Q: The target is an acyl carrier protein from Micromonospora: MPEHPTHPLLTVANFVEVFETCYRSVTRIDRSVAPTDRLQDLRIDSLHLMEILVALEEHYRIRLVDNEEVARVESVSELHHLVAQQLDERAEAA

The starting binder is a nanobody, numbered sequentially along its chain: QVQLQESGGGLVQAGGSLRLSCAASGNTSSIFVIGWYRQAPGKEREFVAAISRKDNTNYADSVKGRFTISRDNAKNTVYLQMNSLKPEDTAVYYCASDTLGYWGQGTQVTVSS

Here is the predicted structure of the unmutated complex.
């Protein structure tokens, strides 16, 4: 049987909408973000990245900042994947 | 905080149509995606359709071509237009936001043969 998406409300396109909002709020830079964009190429320092992660934690009610897997995330799409995993874990714990 | 309220369910004959509404209130600026799930007796809850703030839509394969999701930003309301209804569409329909912490009470849809 084909595997169903874990969070059909959280497509990569929908995640990018949230990420852009957080990015704009933190950096005040108004730019489009693509899923393939590397985090290092978004003109952010480590403080900006931390603030974006906190904003994402608040939106999705998940843990990201203390997650060891965050260090392996290089792109926006990889961050989407980690967020989806955390939402799965949150839903199972509920 | 966000509140979602479903309405529009009811009894309809096979082949008929219904339109469900999901009205959002509270801190609606924090909502990027609203979607519908359904649960029939004895079955697991399944995804039906979703729509984003930028009108990106996605549908479960079982409803493609029959159901249409849309939204009215002025009313903070998402609609699910259900056409060509079949008895297997009978379920309680729930709306949910992308924060996924909330499932409303649901609205019953019953499709008679």
């Amino acid at each position: 049987m084909p595997e169903h998406p874990t969070h059909p409300l959280l497509t990569v396109a929908n995640f990018v909408e949230v990420f852009e909002t957080c990015y704009r709020s933190v950096t005040r830079i108004d730019r489009s973000v693509a899923p393939t964009d590397r985090l290092q190429d978004l003109r952010i320092d480590s403080l900006h990245l931390m603030e974006i992660l906190v904003a994402l934690e608040e939106h999705y009610r998940i843990r990201l900042v203390d997650n060891e897997e965050v260090a392996r995330v290089e792109s926006v799409s990889e961050l989407h994947h980690l967020v989806a995993q955390q939402l799965d874990e949150r839903a199972e714990a509920a | 905080q966000v509140q979602l309220q479903e309405s529009g369910g009811g009894l309809v004959q096979a082949g008929g149509s219904l339109r469900l509404s999901c009205a959002a209130s509270g801190n609606t600026s924090s909502i990027f995606v609203i979607g519908w799930y359904r649960q029939a007796p004895g079955k697991e809850r399944e995804f039906v359709a979703a729509i984003s703030r930028k009108d990106n839509t996605n549908y479960a394969d079982s409803v493609k071509g029959r159901f249409t999701i849309s939204r009215d930003n002025a009313k903070n309301t998402v609609y699910l237009q259900m056409n060509s209804l079949k008895p297997e569409d009978t379920a309680v329909y729930y709306c949910a936001s992308d924060t996924l912490g909330y499932w409303g009470q649901g609205t019953q849809v019953t499709v008679s043969s």

How does it sit?

A: Every structure and binding change here is a computed prediction, not an observation. In CDR1, Phe32 rests against the target's helical Glu17, Val18, Thr21 and His59, and Val33 against its Leu9 and Asn14. In CDR2, Ser52 and Asn56 hydrogen-bond to target Glu17, while Lys54 forms a salt bridge with Glu20. CDR3 reaches the target's Leu9, His59 and Arg90, and framework residues Tyr37 and Phe47 cover its Pro8–Leu9 loop. This design is the first baseline.

Q: Does the F32L/V33I variant outperform the baseline at binding?

A: No, they are predicted to perform alike. The pose shifts: Leu32 keeps the target's Val18, Thr21 and His59 but loses Glu17, while Ile33 trades Leu9 for Glu17. These greasy replacements seem tolerated, but the baseline stays.

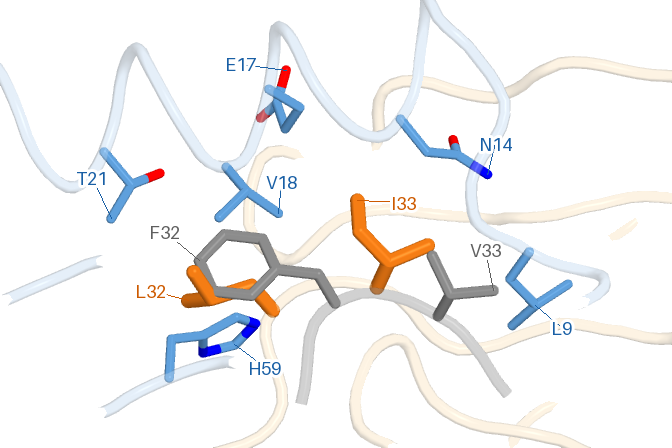
F32L/V33I near target Leu9, Glu17, Val18 and His59, with old side chains gray, new ones orange and target residues blue. Each close-up shows one of several predicted models, with close polar atoms joined by dashes; only those that persist from model to model count as bonds in the text.

Q: With N58L/T99Y, does the binder become less sticky toward the target?

A: Yes, far less sticky in the prediction, with no reliable placement. In CDR2, Asn58 only grazes the target's Pro8 and Thr11; in CDR3, Thr99 touches its His59 and makes a backbone hydrogen bond to Arg90. Either replacement may fit poorly.

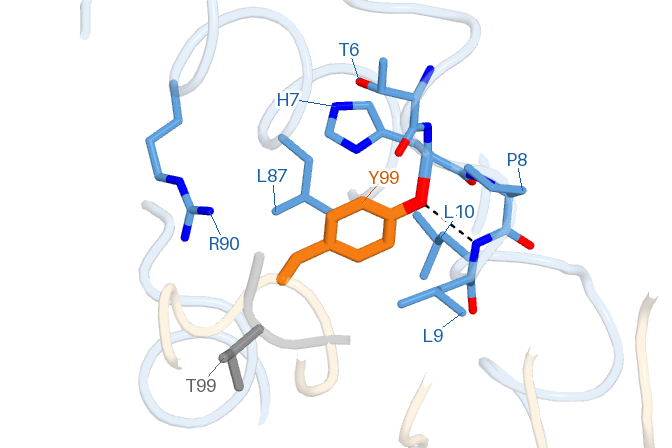
T99Y with target His7, Leu9, Leu87 and Arg90.

Q: Does N56D/G101F hurt binding?

A: Yes, it is predicted to hurt, and the pose becomes uncertain. Asp56 puts a negative charge where asparagine bonds to the target's Glu17, so repulsion is plausible. Phe101 also adds bulk to CDR3 near target Arg61.

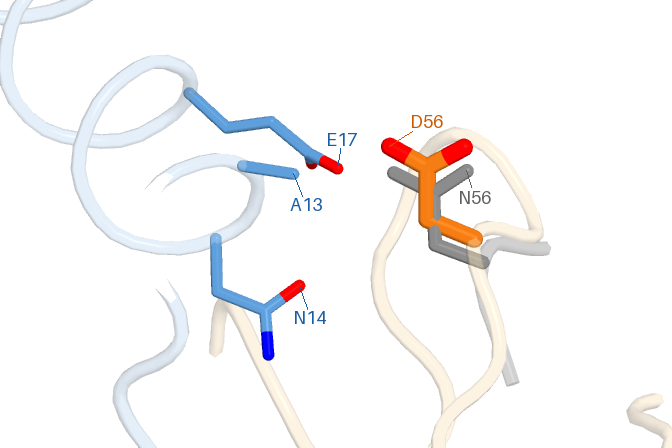
N56D with target Ala13, Asn14 and Glu17.

Q: Does V33D/R53G/D98L/L100E bind better than the baseline?

A: No, it is expected to underperform, and it finds no clear pose. Val33 and Leu100 both lie against the target's greasy Leu9, probably a poor neighbour for acids. Leucine also cannot reproduce Asp98's side-chain bonding to target His59.

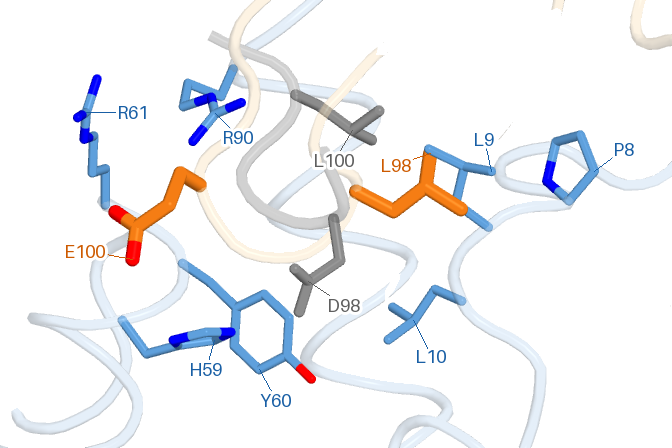
D98L and L100E laid onto the baseline's pose, with target Leu9, His59 and Arg61.

Q: Is the binder less sticky with F32Y/T99I?

A: Yes, the model makes it less sticky and cannot place it firmly. Tyr32 adds a hydroxyl to a ring lying on the target's Val18 and Thr21, while Ile99 removes one near its His59. Either could be responsible.

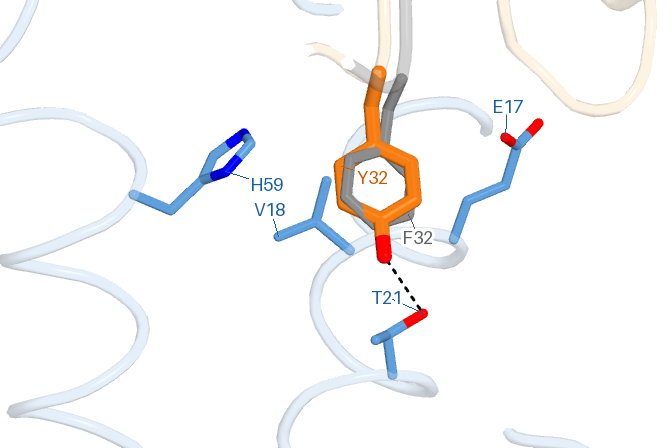
F32Y with target Glu17, Val18, Thr21 and His59.

Q: Is V33A/I34T harmful to binding?

A: Yes, predicted binding drops and the pose is unresolved. Alanine offers less surface to the target's Leu9 and Asn14. Ile34 has no lasting target contact, so threonine might act through the nanobody's own fold.

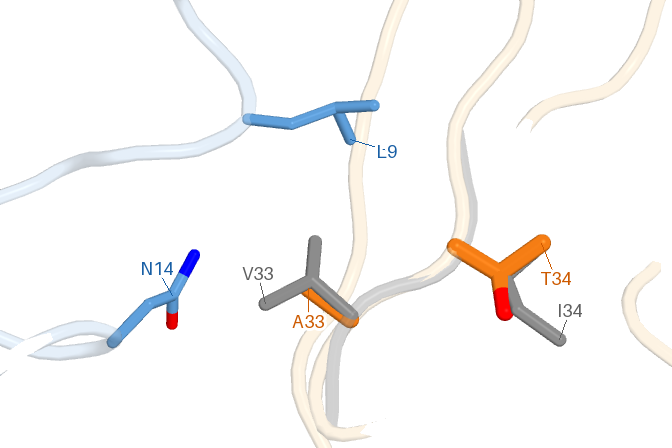
V33A/I34T with target Leu9 and Asn14.

Q: Does S30T/N58W outperform the baseline?

A: No, it is predicted to fall far short, with no dependable pose. Ser30 in CDR1 only brushes the target's His59, and threonine is a modest change. Tryptophan at 58 may be too large beside the target's Pro8 and Thr11.

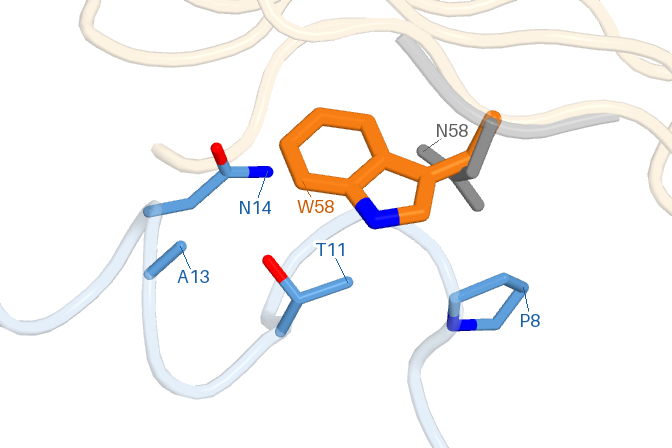
N58W laid onto the baseline's pose, with target Pro8, Thr11 and Asn14.

Q: Does S52N/N56R make the binder less sticky?

A: Yes, less sticky by prediction, and its placement is unclear. Both original residues hydrogen-bond to the target's Glu17. Arginine complements that charge, but longer side chains may spoil the short-range geometry.

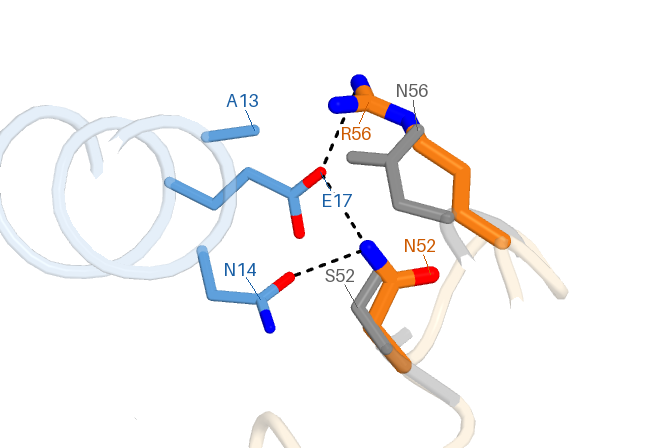
S52N/N56R with target Asn14 and Glu17.

Q: Does G35N/K54Y hurt?

A: Yes, computed binding suffers badly, and no pose stands out. Tyrosine cannot keep Lys54's salt bridge to the target's Glu20. Asn35 also adds a side chain to CDR1 near target Leu9, where room may be scarce.

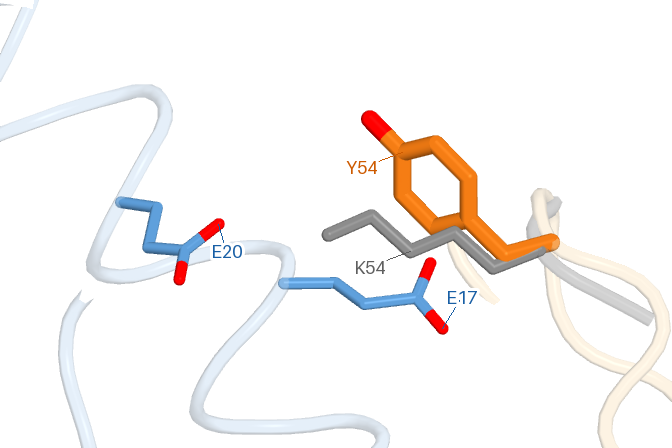
K54Y laid onto the baseline's pose, with target Glu17 and Glu20.

Q: Does S52A/R53W beat the baseline?

A: No, it underperforms in the model, which leaves its position in doubt. Ala52 lacks the hydroxyl that bonds to the target's Glu17. Arg53 only skims that residue, but tryptophan removes a positive charge near an acidic patch.

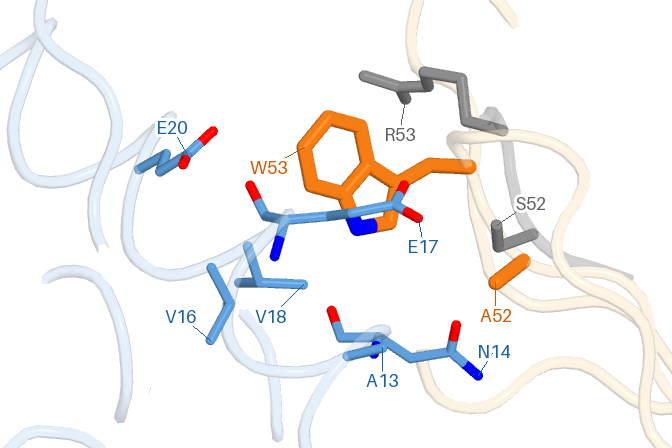
S52A/R53W laid onto the baseline's pose, with target Asn14, Glu17 and Glu20.

Q: Is K54R/L100Y/G101V/Y102E less sticky?

A: No, it is predicted to be stickier, and becomes the baseline. Arg54 keeps the salt bridge to the target's Glu20 and adds a backbone hydrogen bond with Glu17, despite nearing the like-charged Arg24. In CDR3, Tyr100 gives up target Leu9 and only grazes Arg61 and Arg90, Val101 and Glu102 make no stable contact, and Thr99 slips from His59. Arg54 is a plausible contributor, but no mutation is isolated.

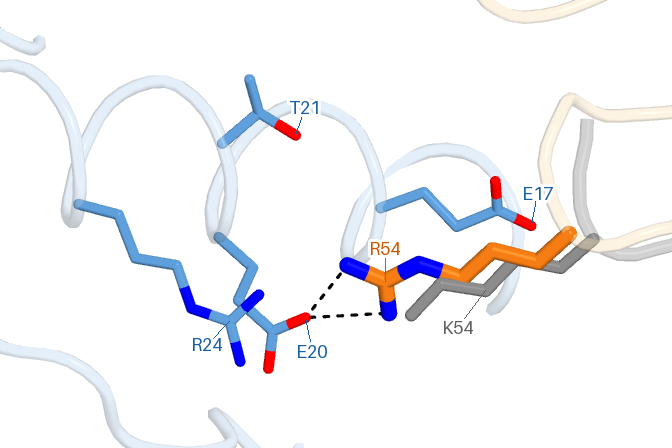
K54R with target Glu17, Glu20, Thr21 and Arg24.

Q: Does V33P/G35D hurt binding?

A: Yes, severely, according to the prediction, and the pose is lost. Proline may distort CDR1 where Val33 meets the target's Leu9 and Asn14, and Asp35 brings charge toward that same leucine.

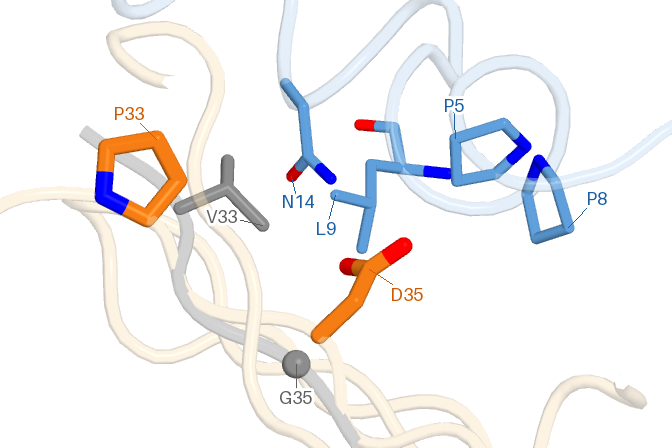
V33P/G35D laid onto the baseline's pose, with target Pro8, Leu9 and Asn14.

Q: Does F32W/T99D outperform the baseline?

A: Yes, by a large predicted margin, so both mutations carry forward. Trp32 leaves the target's His59 but still covers Val18 and Thr21, and gains a hydrogen bond to Glu17, which phenylalanine's ring cannot make. Where Thr99 only skimmed target His59, Asp99 lies against Tyr60 and Arg61, with a salt bridge to Arg61 and a backbone bond to Arg90. The pose shifts, and Tyr100 settles on target His7 and Leu9, bonding to Leu9's backbone. The gain may come from this whole rearrangement.

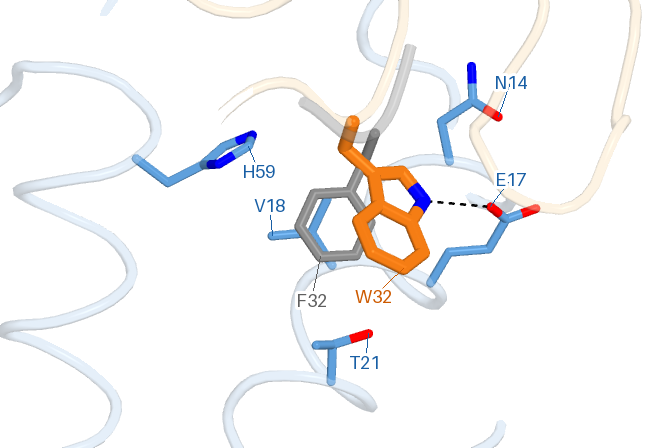
F32W with target Glu17, Val18, Thr21 and His59.

Q: Does the binder become less sticky with A50P/N56F/S97G/Y100M?

A: Yes, much less in the model, with no trustworthy pose. Phe56 cannot keep Asn56's hydrogen bond, currently to the target's Asn14, and Met100 lacks the ring and hydroxyl that suit its His7, Leu9 and Leu87. Proline and glycine might also disturb the binder's backbone near target Leu9.

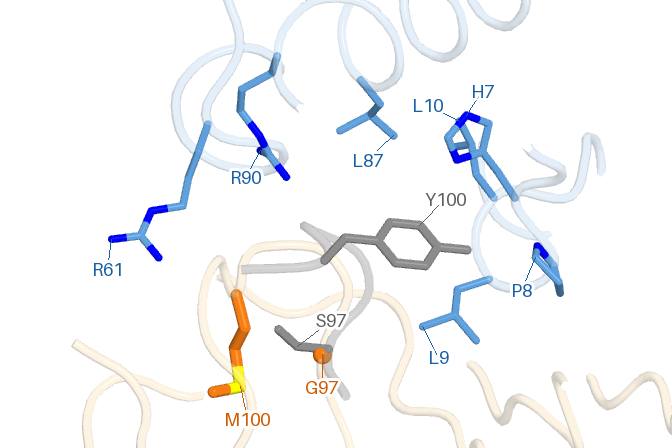
S97G and Y100M laid onto the baseline's pose, with target His7, Leu9 and Leu87.

Q: Does W32S/V33L/N56L/S97L hurt?

A: Yes, predicted binding falls steeply, and the binder has no settled position. Serine is too small to replace Trp32 over the target's Val18 and Thr21, and Leu56 cannot bond to its Asn14. Leucines at 33 and 97 may crowd target Leu9.

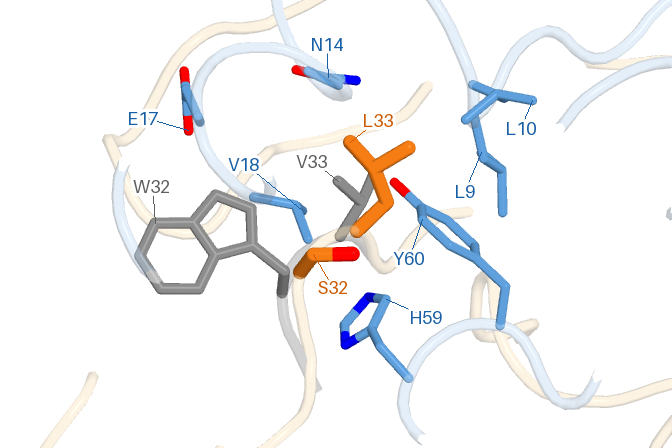
W32S and V33L laid onto the baseline's pose, with target Leu9, Glu17 and Val18.

Q: Does D98I/D99N bind better than the baseline?

A: No, it is predicted to underperform. Ile98 finds hydrophobic neighbours in the target's Leu9, Leu10, Tyr60 and Leu87, but loses Asp98's hydrogen bond to His59. Asn99 leaves target Tyr60 and Arg61 for the backbone of His59, and Tyr100 loses His7 and its bond to Leu9. The new greasy contacts apparently do not repay this reshuffling of CDR3.

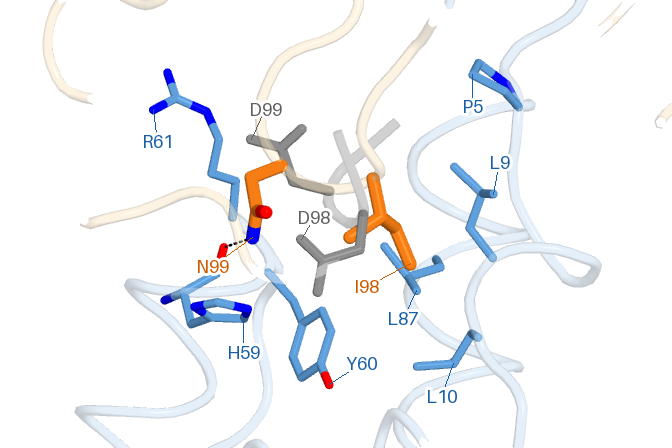
D98I/D99N with target Leu9, His59, Tyr60 and Arg61.

Q: Is I31V/D99N less sticky?

A: No, it is modelled as stickier and becomes the baseline. Asn99 loses the salt bridge but keeps the target's Tyr60 and Arg61 and the backbone bond to Arg90. Position 31 in CDR1 has no regular target contact before or after, so the contacts do not explain the gain. It does suggest that 99 needs no charge, and that Ile98 was the trouble in the previous variant.

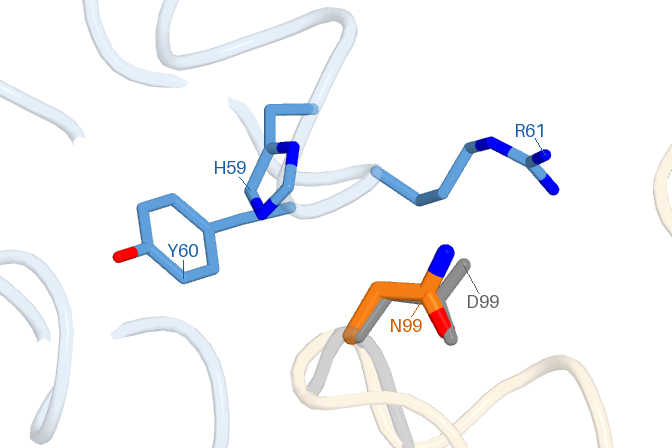
D99N with target His59, Tyr60 and Arg61.

Q: Does S52A/N56S hurt binding?

A: Yes, the prediction is that it hurts. Ser56 retains Asn56's hydrogen bond to the target's Glu17, but Ala52 loses Ser52's, and new backbone bonds from Arg53 and Arg54 do not seem to compensate. Both variants carrying S52A fare worse, which points to that hydroxyl.

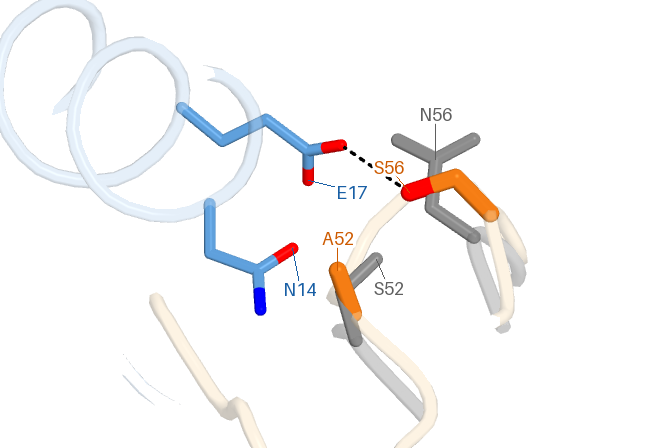
S52A/N56S with target Asn14 and Glu17.

Q: Does S30T/N58F outperform the baseline?

A: No, its predicted binding is far weaker. Thr30 gains a backbone bond to the target's His59, but Phe58 swaps Asn58's hydrogen bond to the backbone of target Pro8 for contact with Ala13 and Asn14. Leucine, tryptophan and phenylalanine at 58 all accompany large losses, suggesting a need for a small polar residue, though none appears alone.

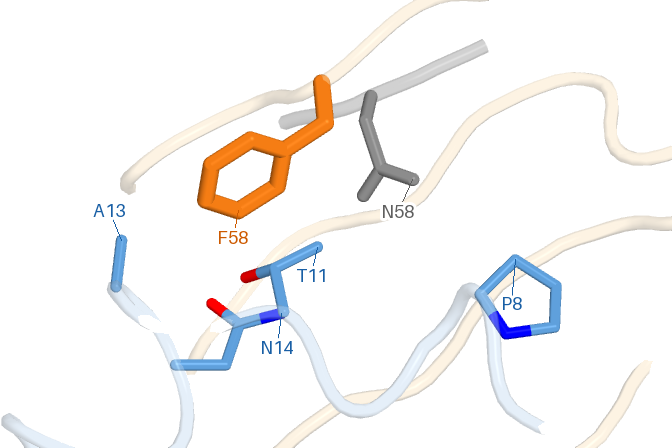
N58F with target Pro8, Thr11, Ala13 and Asn14.

Q: Which design is best overall?

A: The one carrying I31V/F32W/K54R/T99N/L100Y/G101V/Y102E, which has a confidently modelled interface and is predicted to bind far better than the start: QVQLQESGGGLVQAGGSLRLSCAASGNTSSVWVIGWYRQAPGKEREFVAAISRRDNTNYADSVKGRFTISRDNAKNTVYLQMNSLKPEDTAVYYCASDNYVEWGQGTQVTVSS

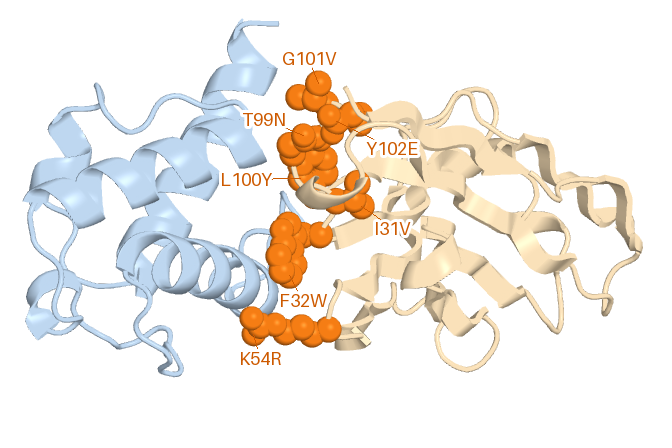
The final complex, with the target pale blue, the binder pale orange and the side chains that differ from the start as orange spheres.

Q: What does this target want from a binder?

A: The predictions favor hydrophobic cover ringed by short polar contacts, though the mutations come in groups, so individual roles are inferred. Tryptophan at binder position 32 suits the target's Val18 and Thr21. Val33, Tyr37, Phe47 and Tyr100 surround target Leu9, with Tyr100 also bonding to its backbone.

The target's acidic Glu17 and Glu20 favor hydrogen-bond donors, Ser52 and Asn56, and a positive residue at 54. Asn58 suits the backbone of target Pro8, and Asp98 suits His59. A compact polar residue at 99 fits against target Tyr60 and Arg61, and in the final model Val101 touches that arginine while Glu102 forms a salt bridge with it.

The predictions argue against charge or proline at binder positions 33 and 35, a tiny residue at 32, losing the hydroxyl at 52 or the charge at 54, and large or greasy side chains at 56, 58, 98 and 99.